# Nanobody mutations against pyruvate formate lyase activating enzyme

The target was pyruvate formate lyase activating enzyme from Methanosarcinaceae.

Target sequence: MDVNFGEVIPISTIDWHGKASVVLFLRGCPFRCPYCHNYEILTVPDMVDVKELEKKIENSLIFVSSVVFSGGEPLAQKNAIMHLASYAKKKKLFVGIHTNGYYPDVVEELMDLGLVDKFFIDVKAPLDDPEMYGKAIGYGKYSVVPDPVDVVEKVRRSLSIITEKGMEYELRTTAIRGFIGEPDDIAKIASSIAPYLSMSSATYVIQQGIPANAMDENMRDIVPFSRDEMLELAGRAHEFVDNVWIRTKEKGNEKVNFESN

Starting nanobody, numbered sequentially along the chain: QVQLQESGGGLVQPGGSLRLSCAASGSSSGLNVMGWYRQDPGKGRELVALIVPGQPPFYAGSVKGRFTISRDNAKNTVYLEMSSLKPEDTAVYYCNAATFGEKGDLIQFWGQGTQVTVSS

Folding the sequences together gives this model.
Amino acid sequence: MDVNFGEVIPISTIDWHGKASVVLFLRGCPFRCPYCHNYEILTVPDMVDVKELEKKIENSLIFVSSVVFSGGEPLAQKNAIMHLASYAKKKKLFVGIHTNGYYPDVVEELMDLGLVDKFFIDVKAPLDDPEMYGKAIGYGKYSVVPDPVDVVEKVRRSLSIITEKGMEYELRTTAIRGFIGEPDDIAKIASSIAPYLSMSSATYVIQQGIPANAMDENMRDIVPFSRDEMLELAGRAHEFVDNVWIRTKEKGNEKVNFESN
Amino acid sequence: QVQLQESGGGLVQPGGSLRLSCAASGSSSGLNVMGWYRQDPGKGRELVALIVPGQPPFYAGSVKGRFTISRDNAKNTVYLEMSSLKPEDTAVYYCNAATFGEKGDLIQFWGQGTQVTVSS
């Protein structure tokens, strides 16, 4: 079996908070988010034998208790993910998957087979605003990008499957000044995901966008939100969601405390 | 090529404290990860703590809040500050270091180990 493979990080302590992980980046994605810094991983194929990826996981076993699949969109390669997740479970590893949520049937099958322990799901814009979602994923500019009405429906289906079956998960939004991530945008996103988070203790993470290497060169001069501004965004999310974290260049992952809320 | 020298092990009463040190020497430049493992007789090695540059330290659940890993880059030395020690912390503690090659290759180096015994 050949896999469209990007790279491996042998040991990470940031991709799954509380665990040491080996991170496998797979190539290919149905989206073309303007702020994406992994343009080569989205469009340039690199096919390798799945046994090479198994070897990279095995090389990290002494350091790690988990594997995280990331990249472009790892669920775009269903057969590869099913094979590698099964291999990881045989090695007694926890399996985490970073996904944009566009493949609810793959999400469901992974869960039904017991092949995933945690999903990390990007919510790129309000789930009730297909037009804004299209902007976030590059719709219109790139003909390959799916219809945003279809995309938000599939992301909602993925979230419903995950929450109804009691899977551990985390929702994430990348915040970029003047694009997706202004305070009102964050409030709208938080409002649209609140029904899914109210059924669990799952975390909503607002991630500081660092667009200096963005695929869209018009974004490369955008100044990232400061940590204090990120805390204000967390306050807007907290109007709808109890468990809010921020991820910043300055301090990494931080749970935000709302003592006087 | 790279040699790791542990020190600071010993016998301590429950609730006590120890500081382990691991000095790296040899011709290697830039170790990408350093950490501590421990091993009970007849069992496999267990990860205790890791430090990766630019990332927060990782701790095993059994030691989180009691142990602190730190690194002195100028001395190429990693430390493990152990407090509130329990009998179940008794083990041989090994220092580990690794360099990352391209495409995620790992080259590992191990110390000889230092005994920590926690007994009442």

All structures and binding effects here were model predictions, and experiments might show otherwise.

1. The first step combined N96->D + L106->W in the binder's CDR3, where N96 lay against target F63 and L106 against P10 and F63. The pair was best regarded as a predicted downgrade to binding. W106 additionally reached target I11, but D96 only grazed F63, and binder K103 lost its backbone hydrogen bond to target K56. Either the bulky ring or a charge beside a hydrophobic patch may have been responsible.

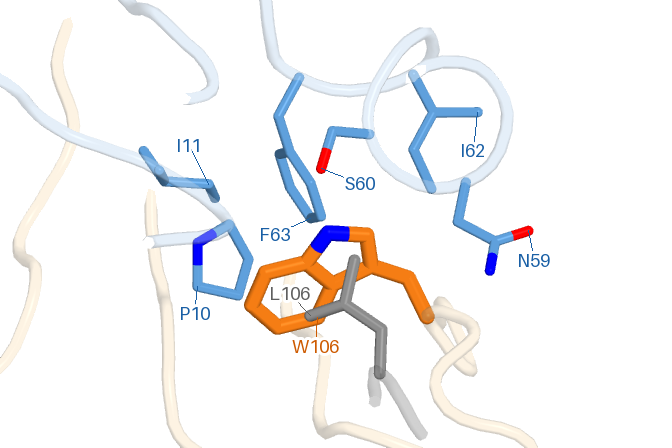
L106->W near target P10, I11 and F63, with the old side chain gray, the new one orange and target residues blue. Here and below, any dashes link polar atoms that lie close in one sampled model; some don't hold up in repeat predictions, and the text doesn't count them.

2. F58->G + F100->R replaced two binder aromatics: F58 in CDR2 rested on target G18, K19 and A20, and F100 in CDR3 on P10 and I11. The variant was predicted to bind far less strongly than the current lead, still the starting design. It could not be placed reliably on the target. Arginine plausibly suited the nonpolar P10 and I11 poorly, although glycine may also have loosened CDR2.

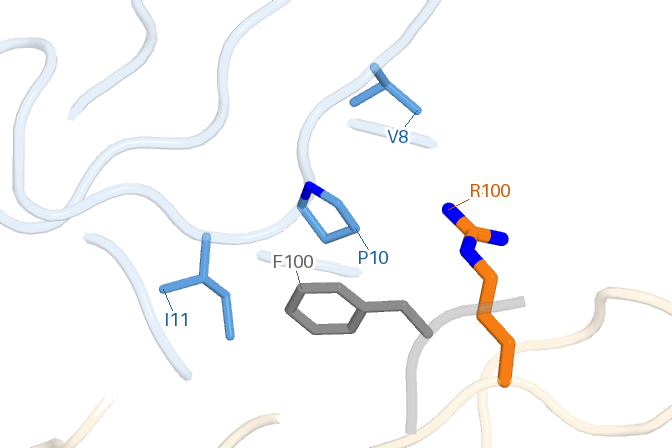
F100->R, laid onto the earlier design's pose, with target V8, P10 and I11.

3. Next came Q55->S + G104->I. Binder Q55 hydrogen-bonded to target T13, including its backbone, and touched I14, while binder G104 merely brushed V8 and P10. Under these mutations, predicted affinity fell sharply. No dependable binding arrangement emerged. Serine may have been too short to reach T13, or isoleucine too large for the glycine's place.

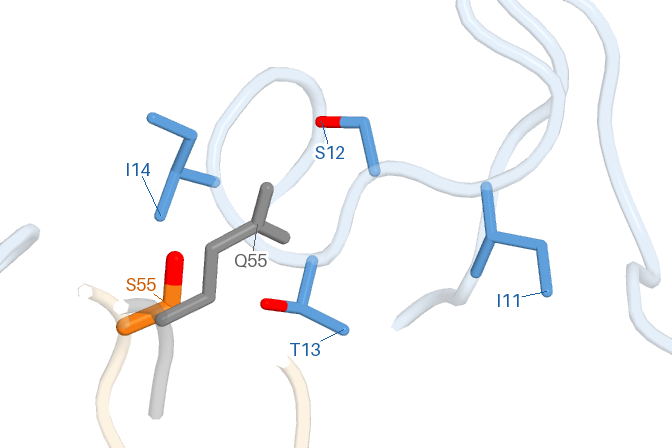
Q55->S beside target I11, S12, T13 and I14.

4. P56->V altered a CDR2 proline that touched target I14 and hydrogen-bonded through its backbone to T13. Binding was expected to be weaker than the current lead's. V56 kept the hydrogen bond but left I14, while binder Y37 lost its bond to the target I62 backbone and binder F100 its contact with I11. Proline's rigid ring probably helped seat the nanobody.

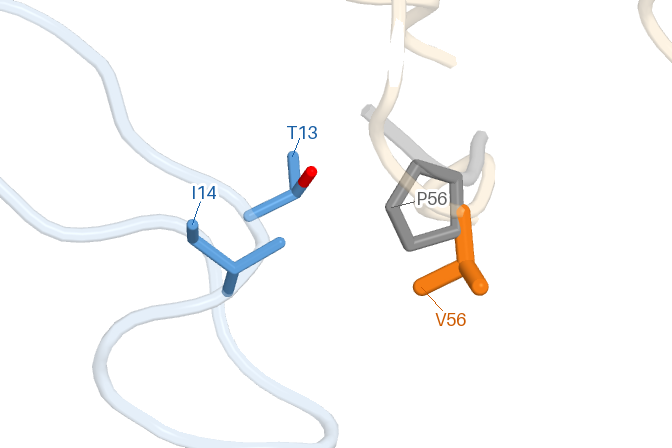
P56->V beside target T13 and I14.

5. L50->I + F58->Y made two conservative changes in CDR2, where L50 met target F63 and F58 covered G18, K19 and A20. Notably, the pair greatly weakened predicted affinity. The position of the bound nanobody became uncertain, so contacts offered no explanation for why such modest changes were poorly tolerated.

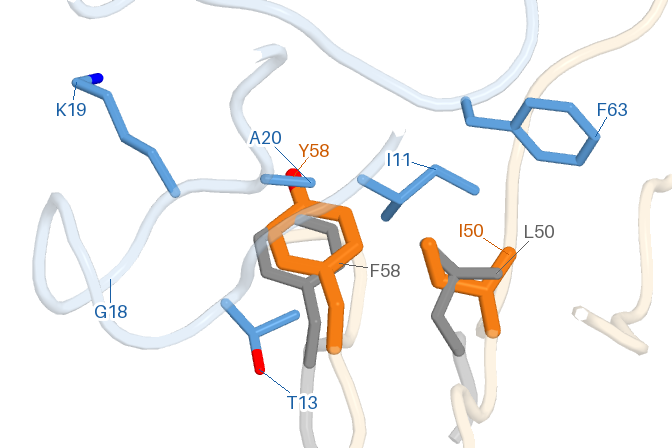
F58->Y and L50->I with target I11, T13, G18, K19, A20 and F63.

6. L106->I exchanged the CDR3 leucine lying on target P10 and F63 for its isomer. With this mutation applied, predicted binding was enhanced, and the variant became the current lead. I106 retained those partners and added target N59, although binder N96 drew back from F63. Branching nearer the backbone apparently improved the fit while preserving hydrophobic character.

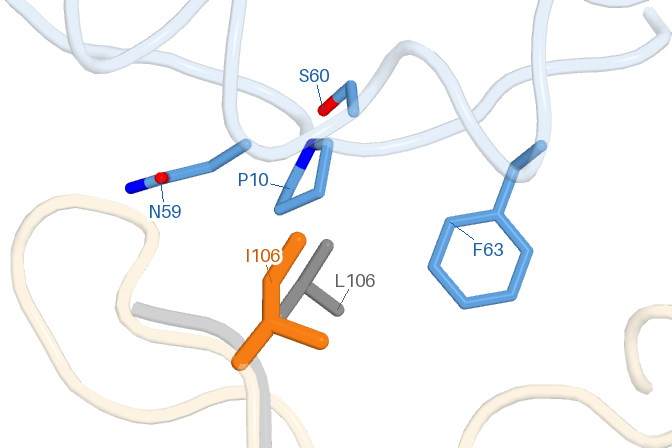
L106->I among target P10, N59, S60 and F63.

7. Q108->F, made on the lead now carrying I106, replaced a CDR3 glutamine resting against target I62 and F63. It amounted to a large downgrade in predicted binding. F108 held no lasting contact with the target. Despite the hydrophobic neighbors, a rigid ring perhaps could not lie where the flexible glutamine had.

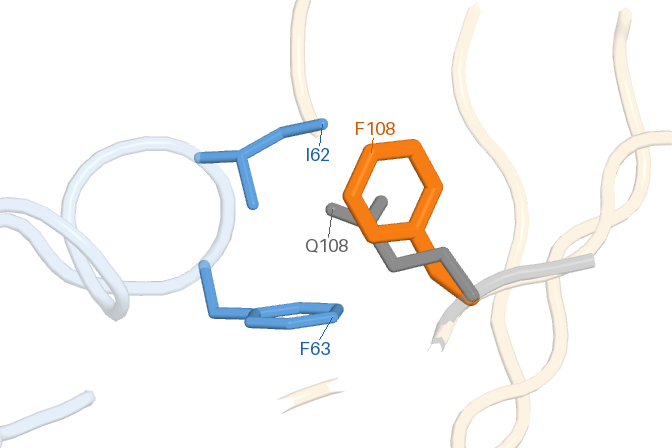
Q108->F beside target I62 and F63.

8. In F58->L + K103->G, binder F58 had been covering target G18, K19 and A20, and binder K103 had a backbone hydrogen bond to target K56. The variant was modelled as binding less strongly than the current lead. Both new residues preserved these interactions, but binder V52 lost target I11, and binder I106 shifted from N59 to S60. Added glycine flexibility might have unsettled CDR3, though the mutations were not tested separately.

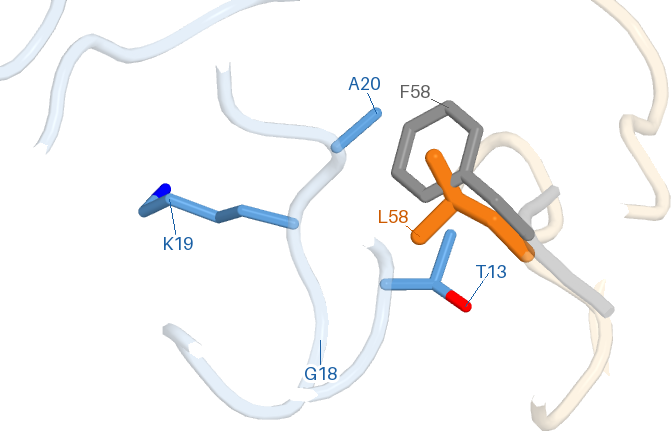
F58->L with target T13, G18, K19 and A20.

9. N96->W put the largest side chain at a CDR3 position that now only skimmed target F63. Computed affinity dropped steeply. The complex had no trustworthy predicted arrangement, which suggested too little room for tryptophan beside F63.

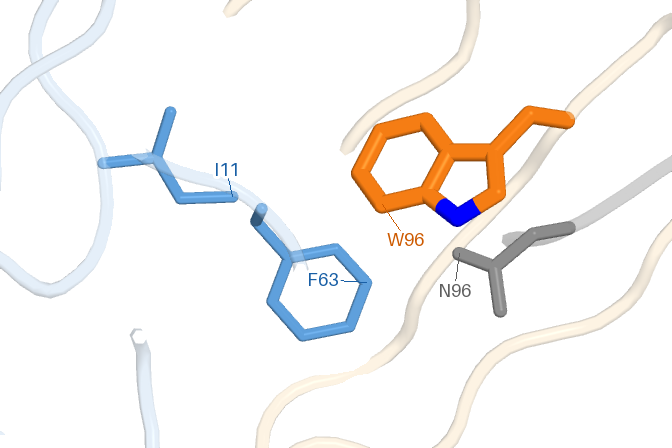
N96->W near target I11 and F63.

10. K103->R + Q108->Y changed the binder lysine whose backbone bonded to target K56 and the glutamine lying on I62 and F63. For this variant, expected binding was much weaker than the current lead's. R103 nevertheless added contact with target F5 and a salt bridge to D46, and Y108 hydrogen-bonded to the N59 backbone. However, binder V52 lost target I11 and binder I106 lost F63. The new polar bonds apparently could not offset disturbed hydrophobic packing.

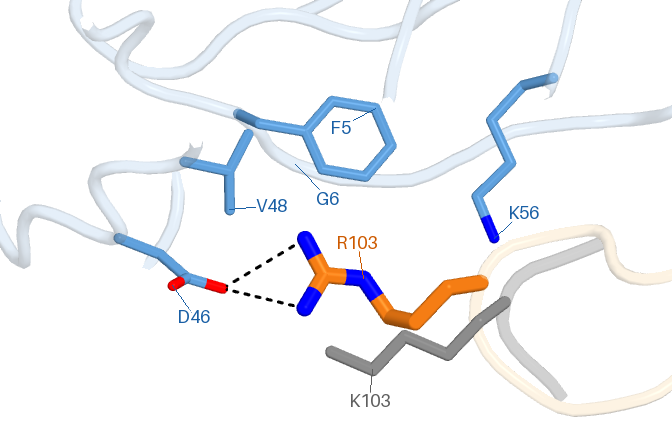
K103->R with target F5, G6, D46, V48 and K56.

11. I106->S + Q108->E made CDR3 more polar where I106 touched target P10, N59 and F63, and Q108 touched I62 and F63. These mutations severely weakened predicted affinity. S106 traded its packing for a hydrogen bond to the target N59 backbone, and E108 retained only I62. Although binder F100 now reached F63, a small hydroxyl and a carboxylate were probably poor cover for this nonpolar surface.

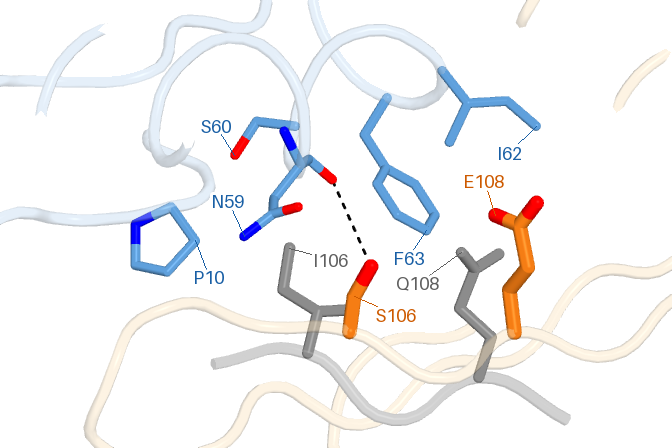
I106->S and Q108->E with target P10, N59, S60, I62 and F63.

12. V52->A + G104->N shortened a CDR2 valine resting on target I11 and enlarged the CDR3 glycine that lightly touched V8, P10 and N59. With both applied, modelled binding was greatly reduced. N104 lay against target V8 and P10 and hydrogen-bonded to the V8 backbone, but A52 had no persistent contact. Uncovering I11 was one plausible cost; another, consistent with step 3, was giving up the glycine.

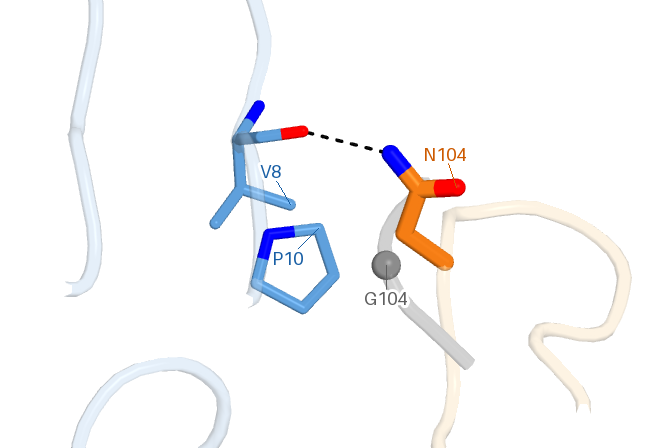
G104->N beside target V8 and P10.

13. F58->N + D105->E replaced the CDR2 ring over target G18, K19 and A20 and lengthened a CDR3 aspartate that had no regular target partner. The pair represented a predicted upgrade to binding and was carried into the current lead. N58 touched only target A20, and E105 still made no stable contact. The contacts did not explain the gain, but they indicated that an aromatic at position 58 was dispensable in this combination.

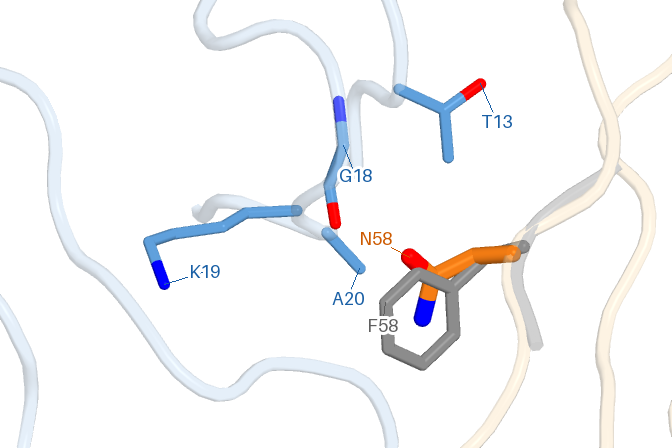
F58->N with target T13, G18, K19 and A20.

14. L31->F + P53->K changed binder residues in CDR1 and CDR2, respectively, neither of which consistently touched the target. The variant was predicted to bind more strongly than the current lead and replaced it. The new residues also lacked sustained target contacts, and binder V33 lost a contact with target F63. Any benefit was presumably indirect, perhaps through loop shape, and could not be assigned to either mutation.

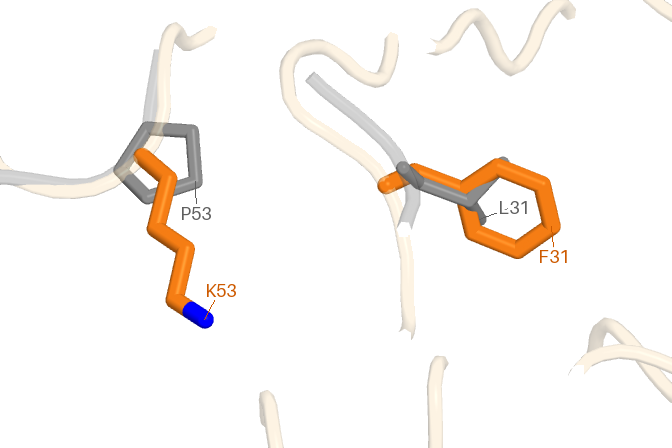
L31->F and P53->K, with no target residue close enough to be drawn.

15. L50->F + I106->R altered binder L50, now on target I11 and F63, and binder I106, on P10, N59 and F63. Under these mutations, predicted affinity went down substantially. No credible bound position was obtained. The larger ring may have crowded the site, or arginine may have brought an unwelcome charge against P10 and F63.

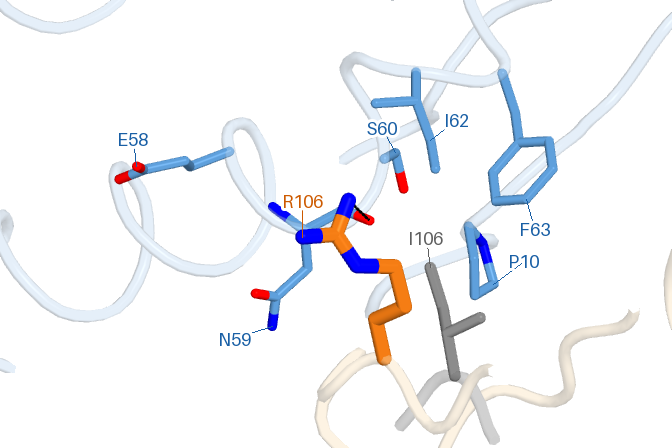
I106->R with target P10, E58, N59, S60, I62 and F63.

The best design was that of step 14, carrying L31->F + P53->K + F58->N + D105->E + L106->I. It had a confidently modelled interface and was predicted to bind far better than the starting nanobody.

Final sequence: QVQLQESGGGLVQPGGSLRLSCAASGSSSGFNVMGWYRQDPGKGRELVALIVKGQPPNYAGSVKGRFTISRDNAKNTVYLEMSSLKPEDTAVYYCNAATFGEKGEIIQFWGQGTQVTVSS

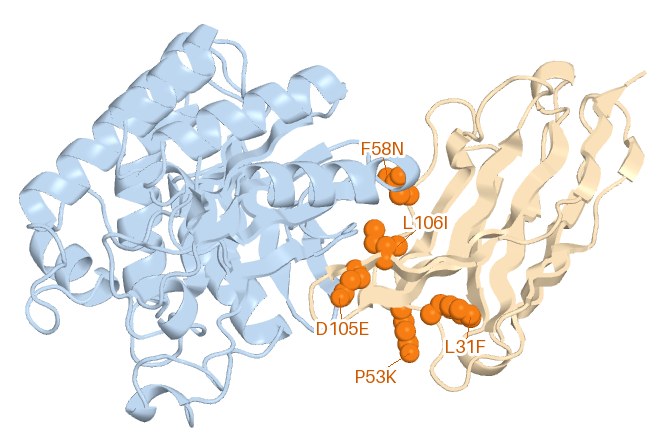
The final complex, with the target pale blue, the binder pale orange and side chains that differ from the start as orange spheres.

Overall, the predictions favored closely fitted nonpolar cover for target P10, I11, I62 and F63. Binder V33, L50, V52 and F100 covered I11, while L50, A98, I106 and Q108 met F63, and F100 and I106 met P10. Framework Y37 and W110 lay against I62, with Y37 also bonding to its backbone. At target T13 and I14, the favored partners were a hydrogen-bonding glutamine at binder position 55 and a rigid proline at 56. Position 106 did best with isoleucine, while 58 accepted a smaller, polar asparagine.

The predictions argued against tryptophan at 96, phenylalanine at 108 and valine at 56, each tested alone. Less conclusively, because they came in pairs, they disfavored polar or charged replacements at 100 and 106, changes to L50 or V52, and side chains at 104. Extra hydrogen bonds or salt bridges did not rescue variants that gave up hydrophobic packing.